# Antibody Fv variants against the toxin RelE

The target is the bacterial addiction module toxin RelE.

Target sequence: MPKVQWEKEALDDLQIIDHPIVKRILNKISWLSQHFNSITPDPLSGDMSGQFKLRVGDWRVVYIIEADAIVIKAVGHRREIYKL

Starting Fv, numbered sequentially along each chain: VH: QVQLVESGGGVVRPGRSLRLSCAASGFTFSKYSFNWVRQAPGKGLEWVAYIYSVFNMTYYRDSVKGRFTISRDDSKNTLYLQMNSLRTEDTAVYYCARENLIPLTPTRVVAVMGVWGLGTTVTVSS VL: DIVMTQSPLSLSVTPGEPASISCRSSQSVVDSHGNNYLDWYLQKPGHSPQLLIYLASNRFSGVPDRFSGSGSGTEYTLKISRVEAEDVGVYYCMQDKQLPFTFGQGTKLEIK

Co-folded model of the target and the binder:
């Protein structure tokens, strides 16, 4: 299973999210890593082409896939995350 | 008033262990993330380890993975670095650093190493 | 790992004169919002490091306005408009765009 790596932006994004929601996000990221070979990543388009999203309720995790890793690039509410 | 004080450094032979402590005061410890940063004699700064404010999220430089463990005890306002299987290249002054949260927008922040301890010296030699 | 390269590694400046320190990263340190994850630190002789500049251009609390930072992408500059005796020490750039976080080699500033 791929390892999970974090960009600092994404770590900082978690700082202002309620802890119960952060826990759900972390659990879903762990699930993604464990099941990666059986899952079709959900791609983003336009300026975010080459990146993928993971849905956690109203929250979104933006990530990229590298050879041995899932790299978490940003975390945010669905109403805010795509205004990059 | 905000203060970080490291302790637990010393002189040890290769293969031994040390535990560094970073005692914090003047702020609510449990709300903050921390780093350990080291500096070998006459050399530059080197990042060692990071611990997030909750959920035991920890990260290490490759050269210390499996040997060093960053941890925190929020009830004691203390950050730790357990250093096992010490090598001569681990010889350095070790600093703890607290992240400051700085608002960028109403919905985003950046965390920066704004508060540093005084450092504690670790010497690993035959 | 992102390699941070500083130049010059040492400089000697007459008090009251400007100084300029460059930092180059081996890859972009820019986040998805255009923020440059590049910080500058000063370590005065016998002291711990102190944060001067964060996100390439923002002065940290208490830092005199003679310090300024600029740059984007992979190239960054710290400038001191009028060097004072208290500015002596070693200056480091650091990226925390991604793990592992990495510092430049340091630039030693001395007074002539």
């Amino acid at each position: 299973m791929p390892k999970v790596q974090w960009e600092k932006e994404a770590l900082d994004d978690l700082q202002i999210i309620d802890h119960p929601i952060v826990k759900r996000i972390l659990n879903k990221i762990s699930w993604l890593s464990q099941h990666f070979n059986s899952i079709t990543p959900d791609p983003l388009s336009g300026d975010m082409s080459g990146q993928f999203k993971l849905r956690v309720g109203d929250w979104r995790v933006v990530y990229i896939i590298e050879a041995d890793a899932i790299v978490i690039k940003a975390v945010g509410h669905r109403r805010e995350i795509y205004k990059l | 008033q905000v203060q970080l004080v490291e302790s637990g450094g010393g002189v040890v032979r290769p293969g031994r262990s040390l535990r560094l402590s970073c005692a914090a005061s003047g702020f609510t410890f449990s709300k903050y993330s921390f780093n350990w940063v080291r500096q070998a004699p006459g050399k530059g700064l080197e990042w060692v380890a990071y611990i997030y404010s909750v959920f035991n999220m920890t990260y290490y430089r490759d050269s210390v993975k499996g040997r060093f463990t960053i941890s925190r005890d929020d009830s004691k306002n203390t950050l730790y670095l357990q250093m096992n299987s010490l090598r001569t290249e681990d010889t350095a002054v070790y600093y703890c650093a607290r992240e400051n949260l700085i608002p960028l927008t109403p919905t985003r922040v950046v965390a920066v190493m704004g508060v540093w301890g005084l450092g504690t010296t670790v010497t690993v030699s035959s | 790992d992102i390699v941070m390269t500083q130049s010059p590694l040492s400089l000697s400046v007459t008090p009251g004169e400007p100084a300029s320190i460059s930092c180059r990263s081996s890859q972009s340190v820019v986040d998805s919002h255009g923020n440059n994850y590049l910080d500058w630190y000063l370590q005065k002789p016998g002291h711990s490091p102190q944060l001067l500049i964060y996100l390439a251009s923002n002065r940290f609390s208490g830092v005199p306005d003679r310090f300024s930072g600029s740059g984007s992408g992979t190239e960054y500059t710290l400038k001191i408009s009028r060097v004072e005796a208290e500015d002596v020490g070693v200056y480091y750039c650091m990226q925390d765009k991604q793990l592992p976080f990495t510092f430049g080699q340091g630039t030693k500033l001395e007074i002539k």

All structures and outcomes here are computed predictions, and none comes from an assay.

Trial 1. Is heavy-chain Y59G with light-chain K97Y a predicted gain or loss for binding, relative to the starting template?

Result: Seemingly a loss. Glycine gives up the hydrogen bond and packing that heavy-chain Tyr59 makes with target Trp6. Light-chain Tyr97 keeps the backbone hydrogen bond to target Lys8, but trades a salt bridge with target Glu7 for packing on it and hydrogen bonds to Glu7 and Lys73. Either substitution could be responsible, and neither is kept.

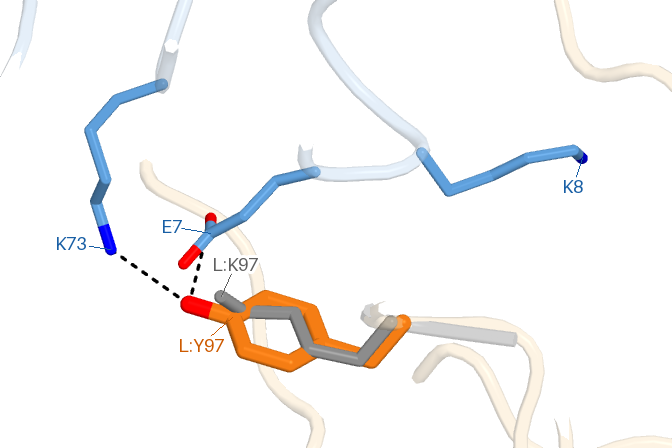
Light-chain K97Y beside target Glu7, Lys8 and Lys73, with the old side chain gray, the new one orange and target residues blue. These views use one predicted model apiece and draw its polar contacts as dashes; some don't hold up in repeat predictions, and the text doesn't count them.

Trial 2. Would heavy-chain F55G with light-chain S32V make predicted binding worse or better?

Result: Worse. Heavy-chain Phe55 lies against a helical patch of target His19, Val22, Lys23 and Leu26, which glycine cannot cover. Light-chain Val32 loses serine's hydrogen bonds to target Glu9 and only grazes the surface. Both losses are plausible causes, and the template stands.

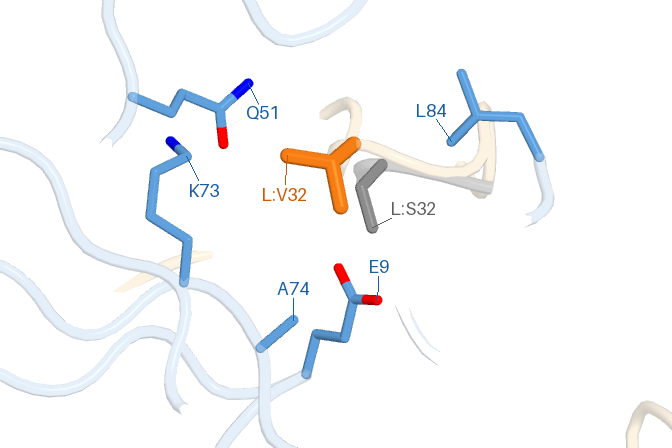
Light-chain S32V with target Glu9, Gln51, Lys73, Ala74 and Leu84.

Trial 3. If the template acquires light-chain H33Y, which way is binding expected to move?

Result: Probably nowhere; it stays about flat. Tyrosine keeps histidine's packing against target Leu84 and replaces its hydrogen bond to target Glu9 with packing. Elsewhere, heavy-chain Arg108 gains a salt bridge to target Asp13. The lost bond seems either dispensable or compensated, and the substitution is not kept.

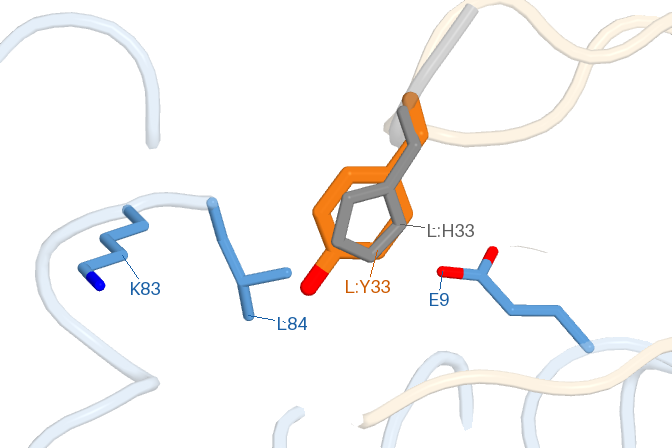
Light-chain H33Y with target Glu9, Lys83 and Leu84.

Trial 4. Up, down or flat: modelled binding after heavy-chain F55L and light-chain Y37Q?

Result: Down. Leucine is hydrophobic, yet finds no steady hold on the patch that heavy-chain Phe55 covers. Light-chain Tyr37 rests against target Lys8 and Glu9, whereas glutamine scarcely reaches Lys8, and the salt bridge from light-chain Asp96 to that lysine also disappears. Losing either ring may matter, and the template keeps both.

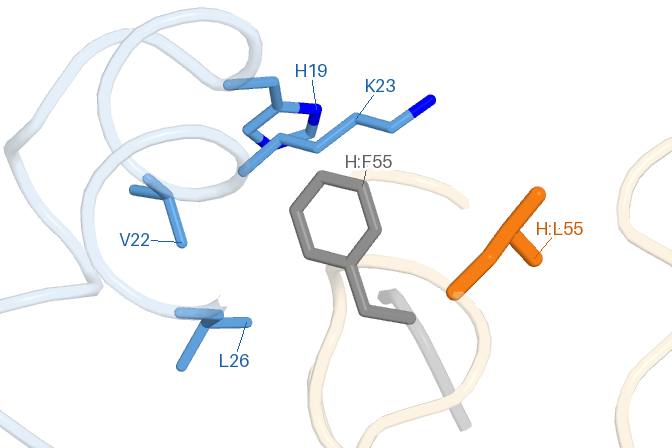
Heavy-chain F55L with target His19, Val22, Lys23 and Leu26.

Trial 5. What do heavy-chain V54K and A111H do to the computed strength of the complex?

Result: They weaken it greatly and are dropped. Heavy-chain Lys54 loses valine's contact with target His19. Heavy-chain Ala111 bonds through its backbone to target Lys8 and Asp12; histidine keeps the first bond, but uses its side chain for Asp12 and presses against Asp12 and Gln15. Its bulk may disturb a close fit to the helix, although the lysine could share the blame.

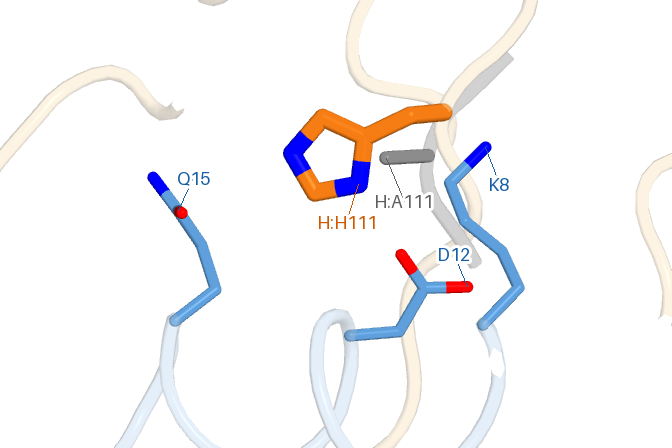
Heavy-chain A111H with target Lys8, Asp12 and Gln15.

Trial 6. Would heavy-chain L101F with light-chain K97D improve predicted binding?

Result: Probably not; it looks worse. Heavy-chain Phe101 touches target Gln15 as leucine does. Light-chain Asp97 retains the backbone bond to target Lys8, but puts a negative charge beside target Glu7, where lysine forms a salt bridge. Losing that attraction is the more evident explanation, though it is not isolated. The template is unchanged.

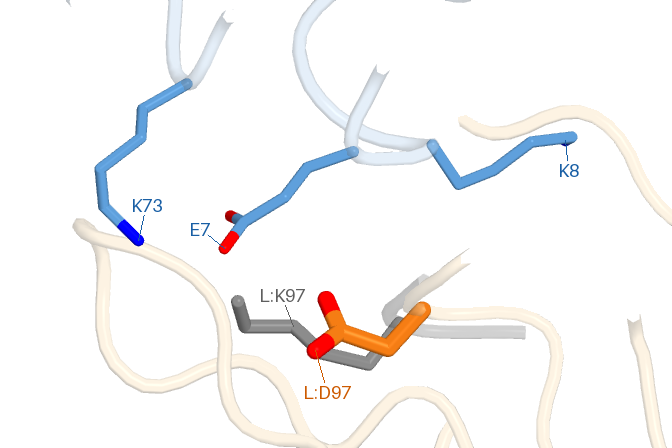
Light-chain K97D with target Glu7, Lys8 and Lys73.

Trial 7. Do heavy-chain Y50R and T107V amount to a gain or a loss in modelled binding?

Result: Seemingly a large loss. Heavy-chain Arg50 exchanges tyrosine's packing on target Leu11 for contact with Lys8 and a salt bridge to Asp12. Heavy-chain Val107 meets target Glu80, whereas threonine only brushes Ile16. Meanwhile, heavy-chain Tyr52 loses its hydrogen bonds to the backbone of target Leu14 and Gln15. The new contacts may come at the cost of a good seat on the helix, and the pair is set aside.

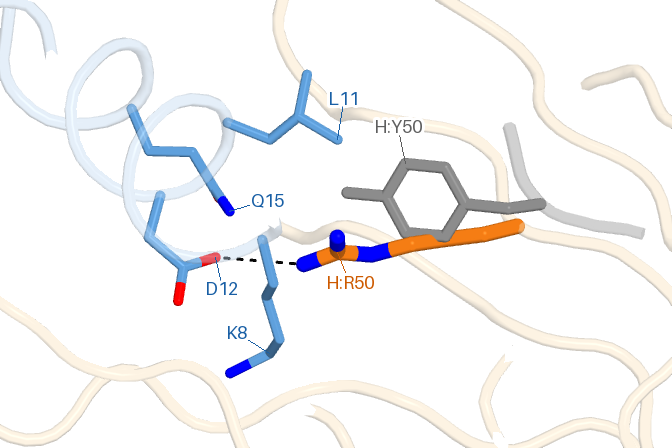
Heavy-chain Y50R with target Lys8, Leu11, Asp12 and Gln15.

Trial 8. Would heavy-chain K31R with light-chain S32H leave expected binding worse or better?

Result: Neither better nor worse. Heavy-chain position 31 makes no lasting target contact with either residue. Light-chain His32 keeps the backbone bond to target Glu9 and reaches Met48 and the backbone of Ile81, but gives up serine's side-chain bond to Glu9 and its contact with Leu84. These changes may cancel, and the template stays.

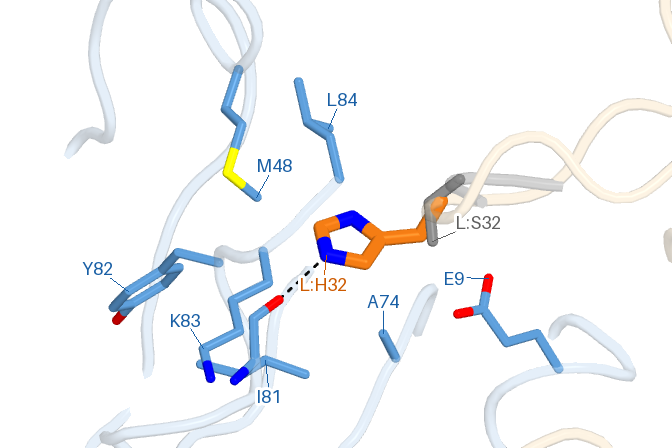
Light-chain S32H with target residues including Glu9, Met48, Ile81 and Leu84.

Trial 9. If the template takes on heavy-chain V110E, in which direction does predicted binding move?

Result: Sharply downward, most likely. Valine at this CDR-H3 position lies just within reach of target Asp12. Glutamate gains a salt bridge to target Lys8 but brings its charge close to Asp12, and light-chain Ser32 loses its bonds to target Glu9. The site may be too tight for a longer side chain, with repulsion adding to the cost. Valine stays.

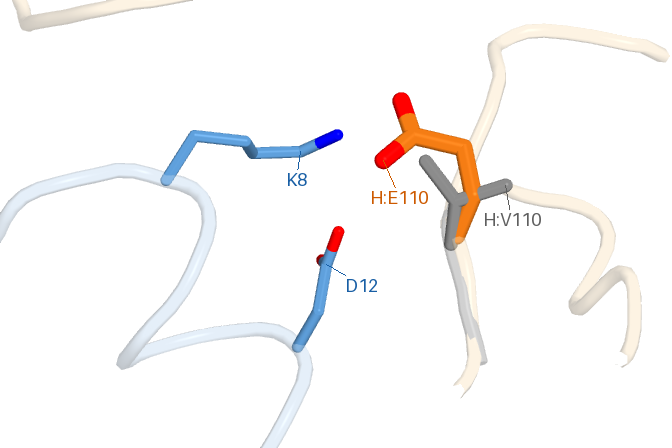
Heavy-chain V110E with target Lys8 and Asp12.

Trial 10. Up, down or flat: computed binding after light-chain H33Y and L99F?

Result: Far down. Light-chain Tyr33 loses histidine's contacts with target Glu9 and Leu84, and light-chain Phe99 loses leucine's faint touch on target Trp6. The salt bridge from heavy-chain Glu99 to target Lys8 also goes. Since H33Y alone is neutral, L99F or the combination is implicated, though the contacts do not show why the drop is so large. Neither is kept.

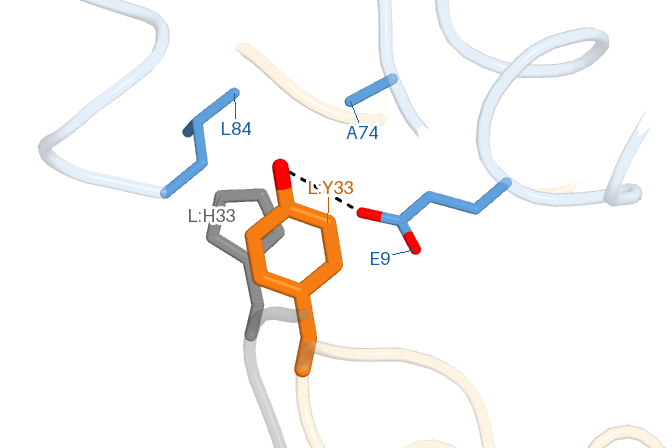
Light-chain H33Y with target Glu9, Ala74 and Leu84.

Trial 11. What does heavy-chain F55I do to the predicted strength of the complex?

Result: It weakens it. Isoleucine touches only target Lys23, whereas phenylalanine also spans His19, Val22 and Leu26. This trial isolates the position and, in line with the glycine and leucine variants, suggests that the patch needs a broad aromatic face more than hydrophobicity alone. The template retains phenylalanine.

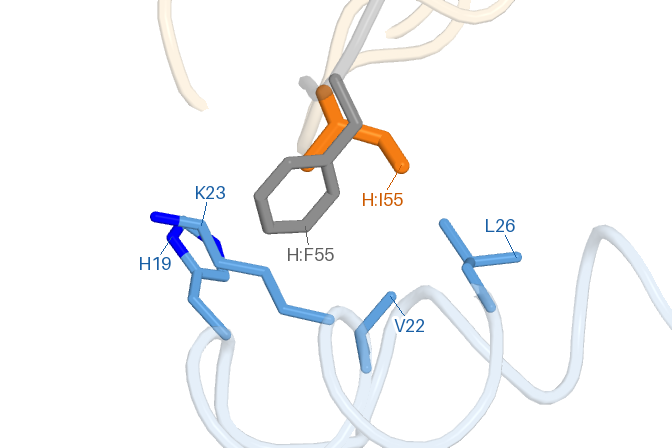
Heavy-chain F55I with target His19, Val22, Lys23 and Leu26.

Trial 12. Is heavy-chain Y59R expected to make a better binder?

Result: Probably not; it looks worse. Tyrosine both hydrogen-bonds to and lies against Trp6 on a target strand, while arginine merely skims target Val4 and Trp6. As with glycine here, the lost contact between rings is a likely cost. Tyrosine is retained.

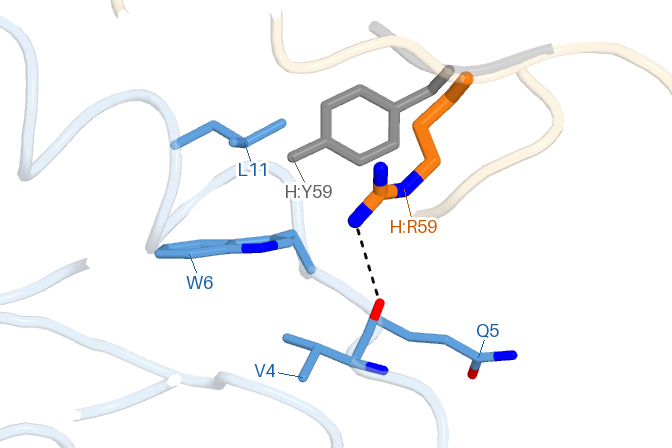
Heavy-chain Y59R with target Val4, Gln5, Trp6 and Leu11.

Trial 13. Is heavy-chain R108V with light-chain S32W a gain or a loss for predicted binding?

Result: Seemingly a gain. Light-chain Trp32 keeps the backbone bond to target Glu9. In place of serine's other contacts, it nestles among target Met48, Gln51, Val62 and Ala74 and hydrogen-bonds to the backbone of Ile81. Heavy-chain position 108 only grazes target Ile16 before and after. Filling the largely nonpolar pocket is therefore the likelier cause, though not separately tested. Both substitutions enter the template.

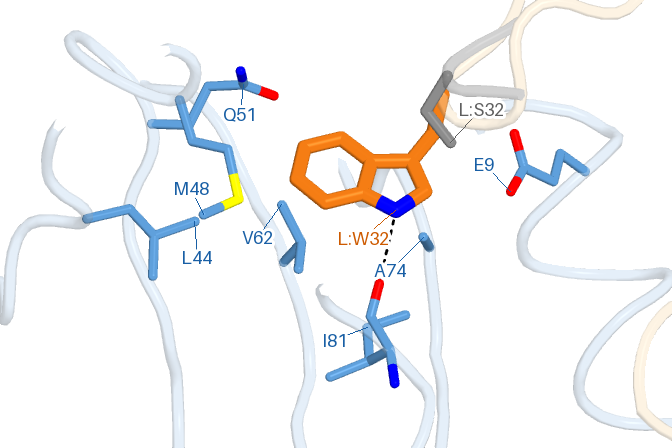
Light-chain S32W with target residues including Glu9, Met48, Gln51, Val62, Ala74 and Ile81.

Trial 14. Would light-chain W32F make the new template's modelled binding worse or better?

Result: Better. Phenylalanine keeps the pocket contacts and the backbone bond to target Glu9. It packs against target Ile81 instead of bonding to it, and light-chain His33 takes over that hydrogen bond. The smaller, wholly nonpolar ring may fit the pocket more comfortably, and it is carried forward.

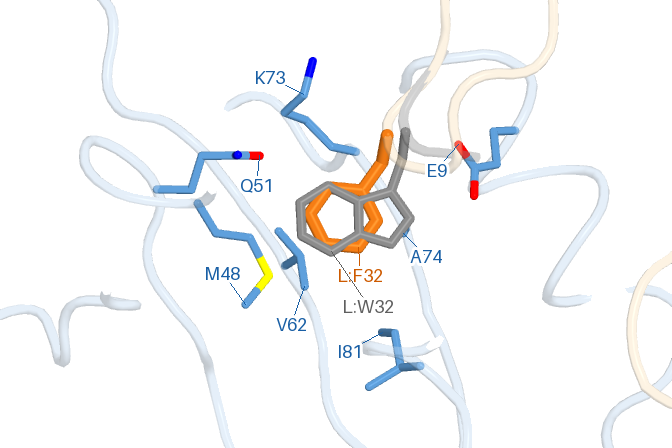
Light-chain W32F with target Glu9, Met48, Gln51, Val62, Lys73, Ala74 and Ile81.

Trial 15. If the template acquires heavy-chain V110W, where does computed binding go?

Result: Steeply downward, most likely. The variant cannot be placed on the target with confidence, so its contacts are unknown. Valine only just touches target Asp12, and the poor showing of both glutamate and tryptophan suggests little room for anything larger. The template is unchanged.

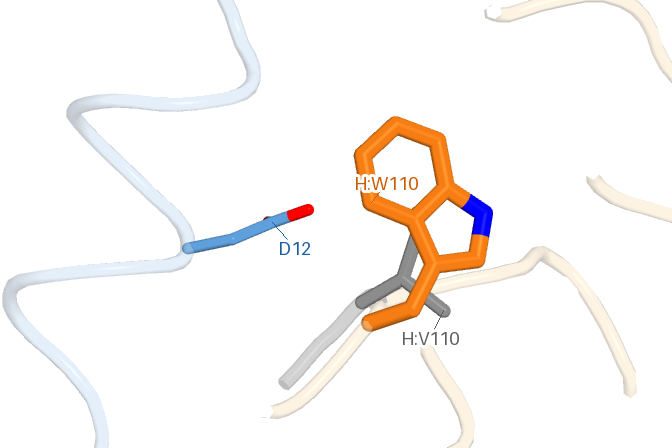
Heavy-chain V110W, laid onto the earlier design's pose, with target Asp12.

Trial 16. Up, down or flat: predicted binding after heavy-chain F55Y and light-chain D31S?

Result: Up. Heavy-chain Tyr55 covers the same helical patch as phenylalanine. Light-chain Ser31 replaces a negative charge beside target Glu9 with a hydrogen bond, and light-chain His33 and Asn35 gain bonds to Glu9 too. Some contacts lapse, including that of heavy-chain Tyr59 with target Trp6. Relief of repulsion is a plausible cause, but neither substitution is tested alone. Both are kept.

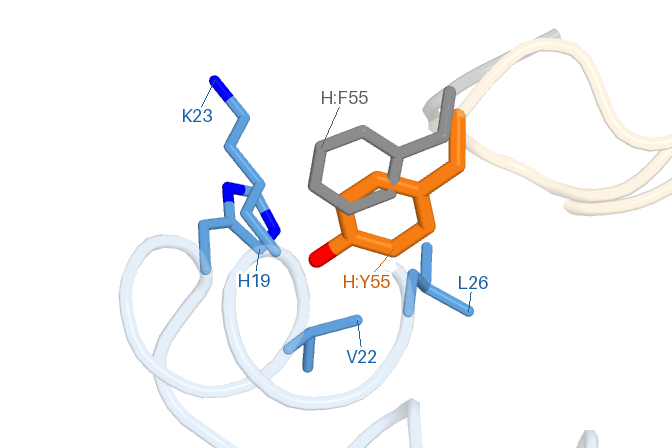
Heavy-chain F55Y with target His19, Val22, Lys23 and Leu26.

The best design overall carries heavy-chain F55Y and R108V with light-chain D31S and S32F. It ranks far above the start, and its interface is predicted with confidence.

Final sequence: VH: QVQLVESGGGVVRPGRSLRLSCAASGFTFSKYSFNWVRQAPGKGLEWVAYIYSVYNMTYYRDSVKGRFTISRDDSKNTLYLQMNSLRTEDTAVYYCARENLIPLTPTVVVAVMGVWGLGTTVTVSS VL: DIVMTQSPLSLSVTPGEPASISCRSSQSVVSFHGNNYLDWYLQKPGHSPQLLIYLASNRFSGVPDRFSGSGSGTEYTLKISRVEAEDVGVYYCMQDKQLPFTFGQGTKLEIK

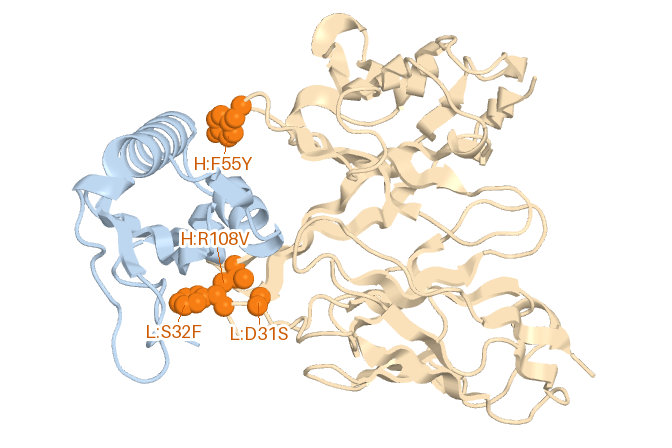
The final complex, with the target pale blue, the binder pale orange and side chains that differ from the start as orange spheres.

Against RelE, the predictions favor a binder that grips the helix from target Lys8 to Ile16 and sets aromatic rings on two nearby surfaces. Light-chain position 32 does best with phenylalanine in the pocket around target Met48, Val62, Ala74 and Ile81. Heavy-chain position 55 suits phenylalanine or tyrosine across target His19, Val22, Lys23 and Leu26.

Along the helix, the evidence comes mostly from paired substitutions. It favors a neutral hydrogen-bonding residue at light-chain 31 beside target Glu9, lysine at light-chain 97 opposite target Glu7, and tyrosines at heavy-chain 50 and light-chain 37. The best model also retains the hydrogen bonds from heavy-chain Tyr52 to the helix backbone and the salt bridge from heavy-chain Glu99 to target Lys8. The predictions argue against enlarging heavy-chain Val110 and perhaps Ala111, removing the rings at heavy-chain 55 or 59, and placing acidic side chains beside target Glu7, Glu9 or Asp12.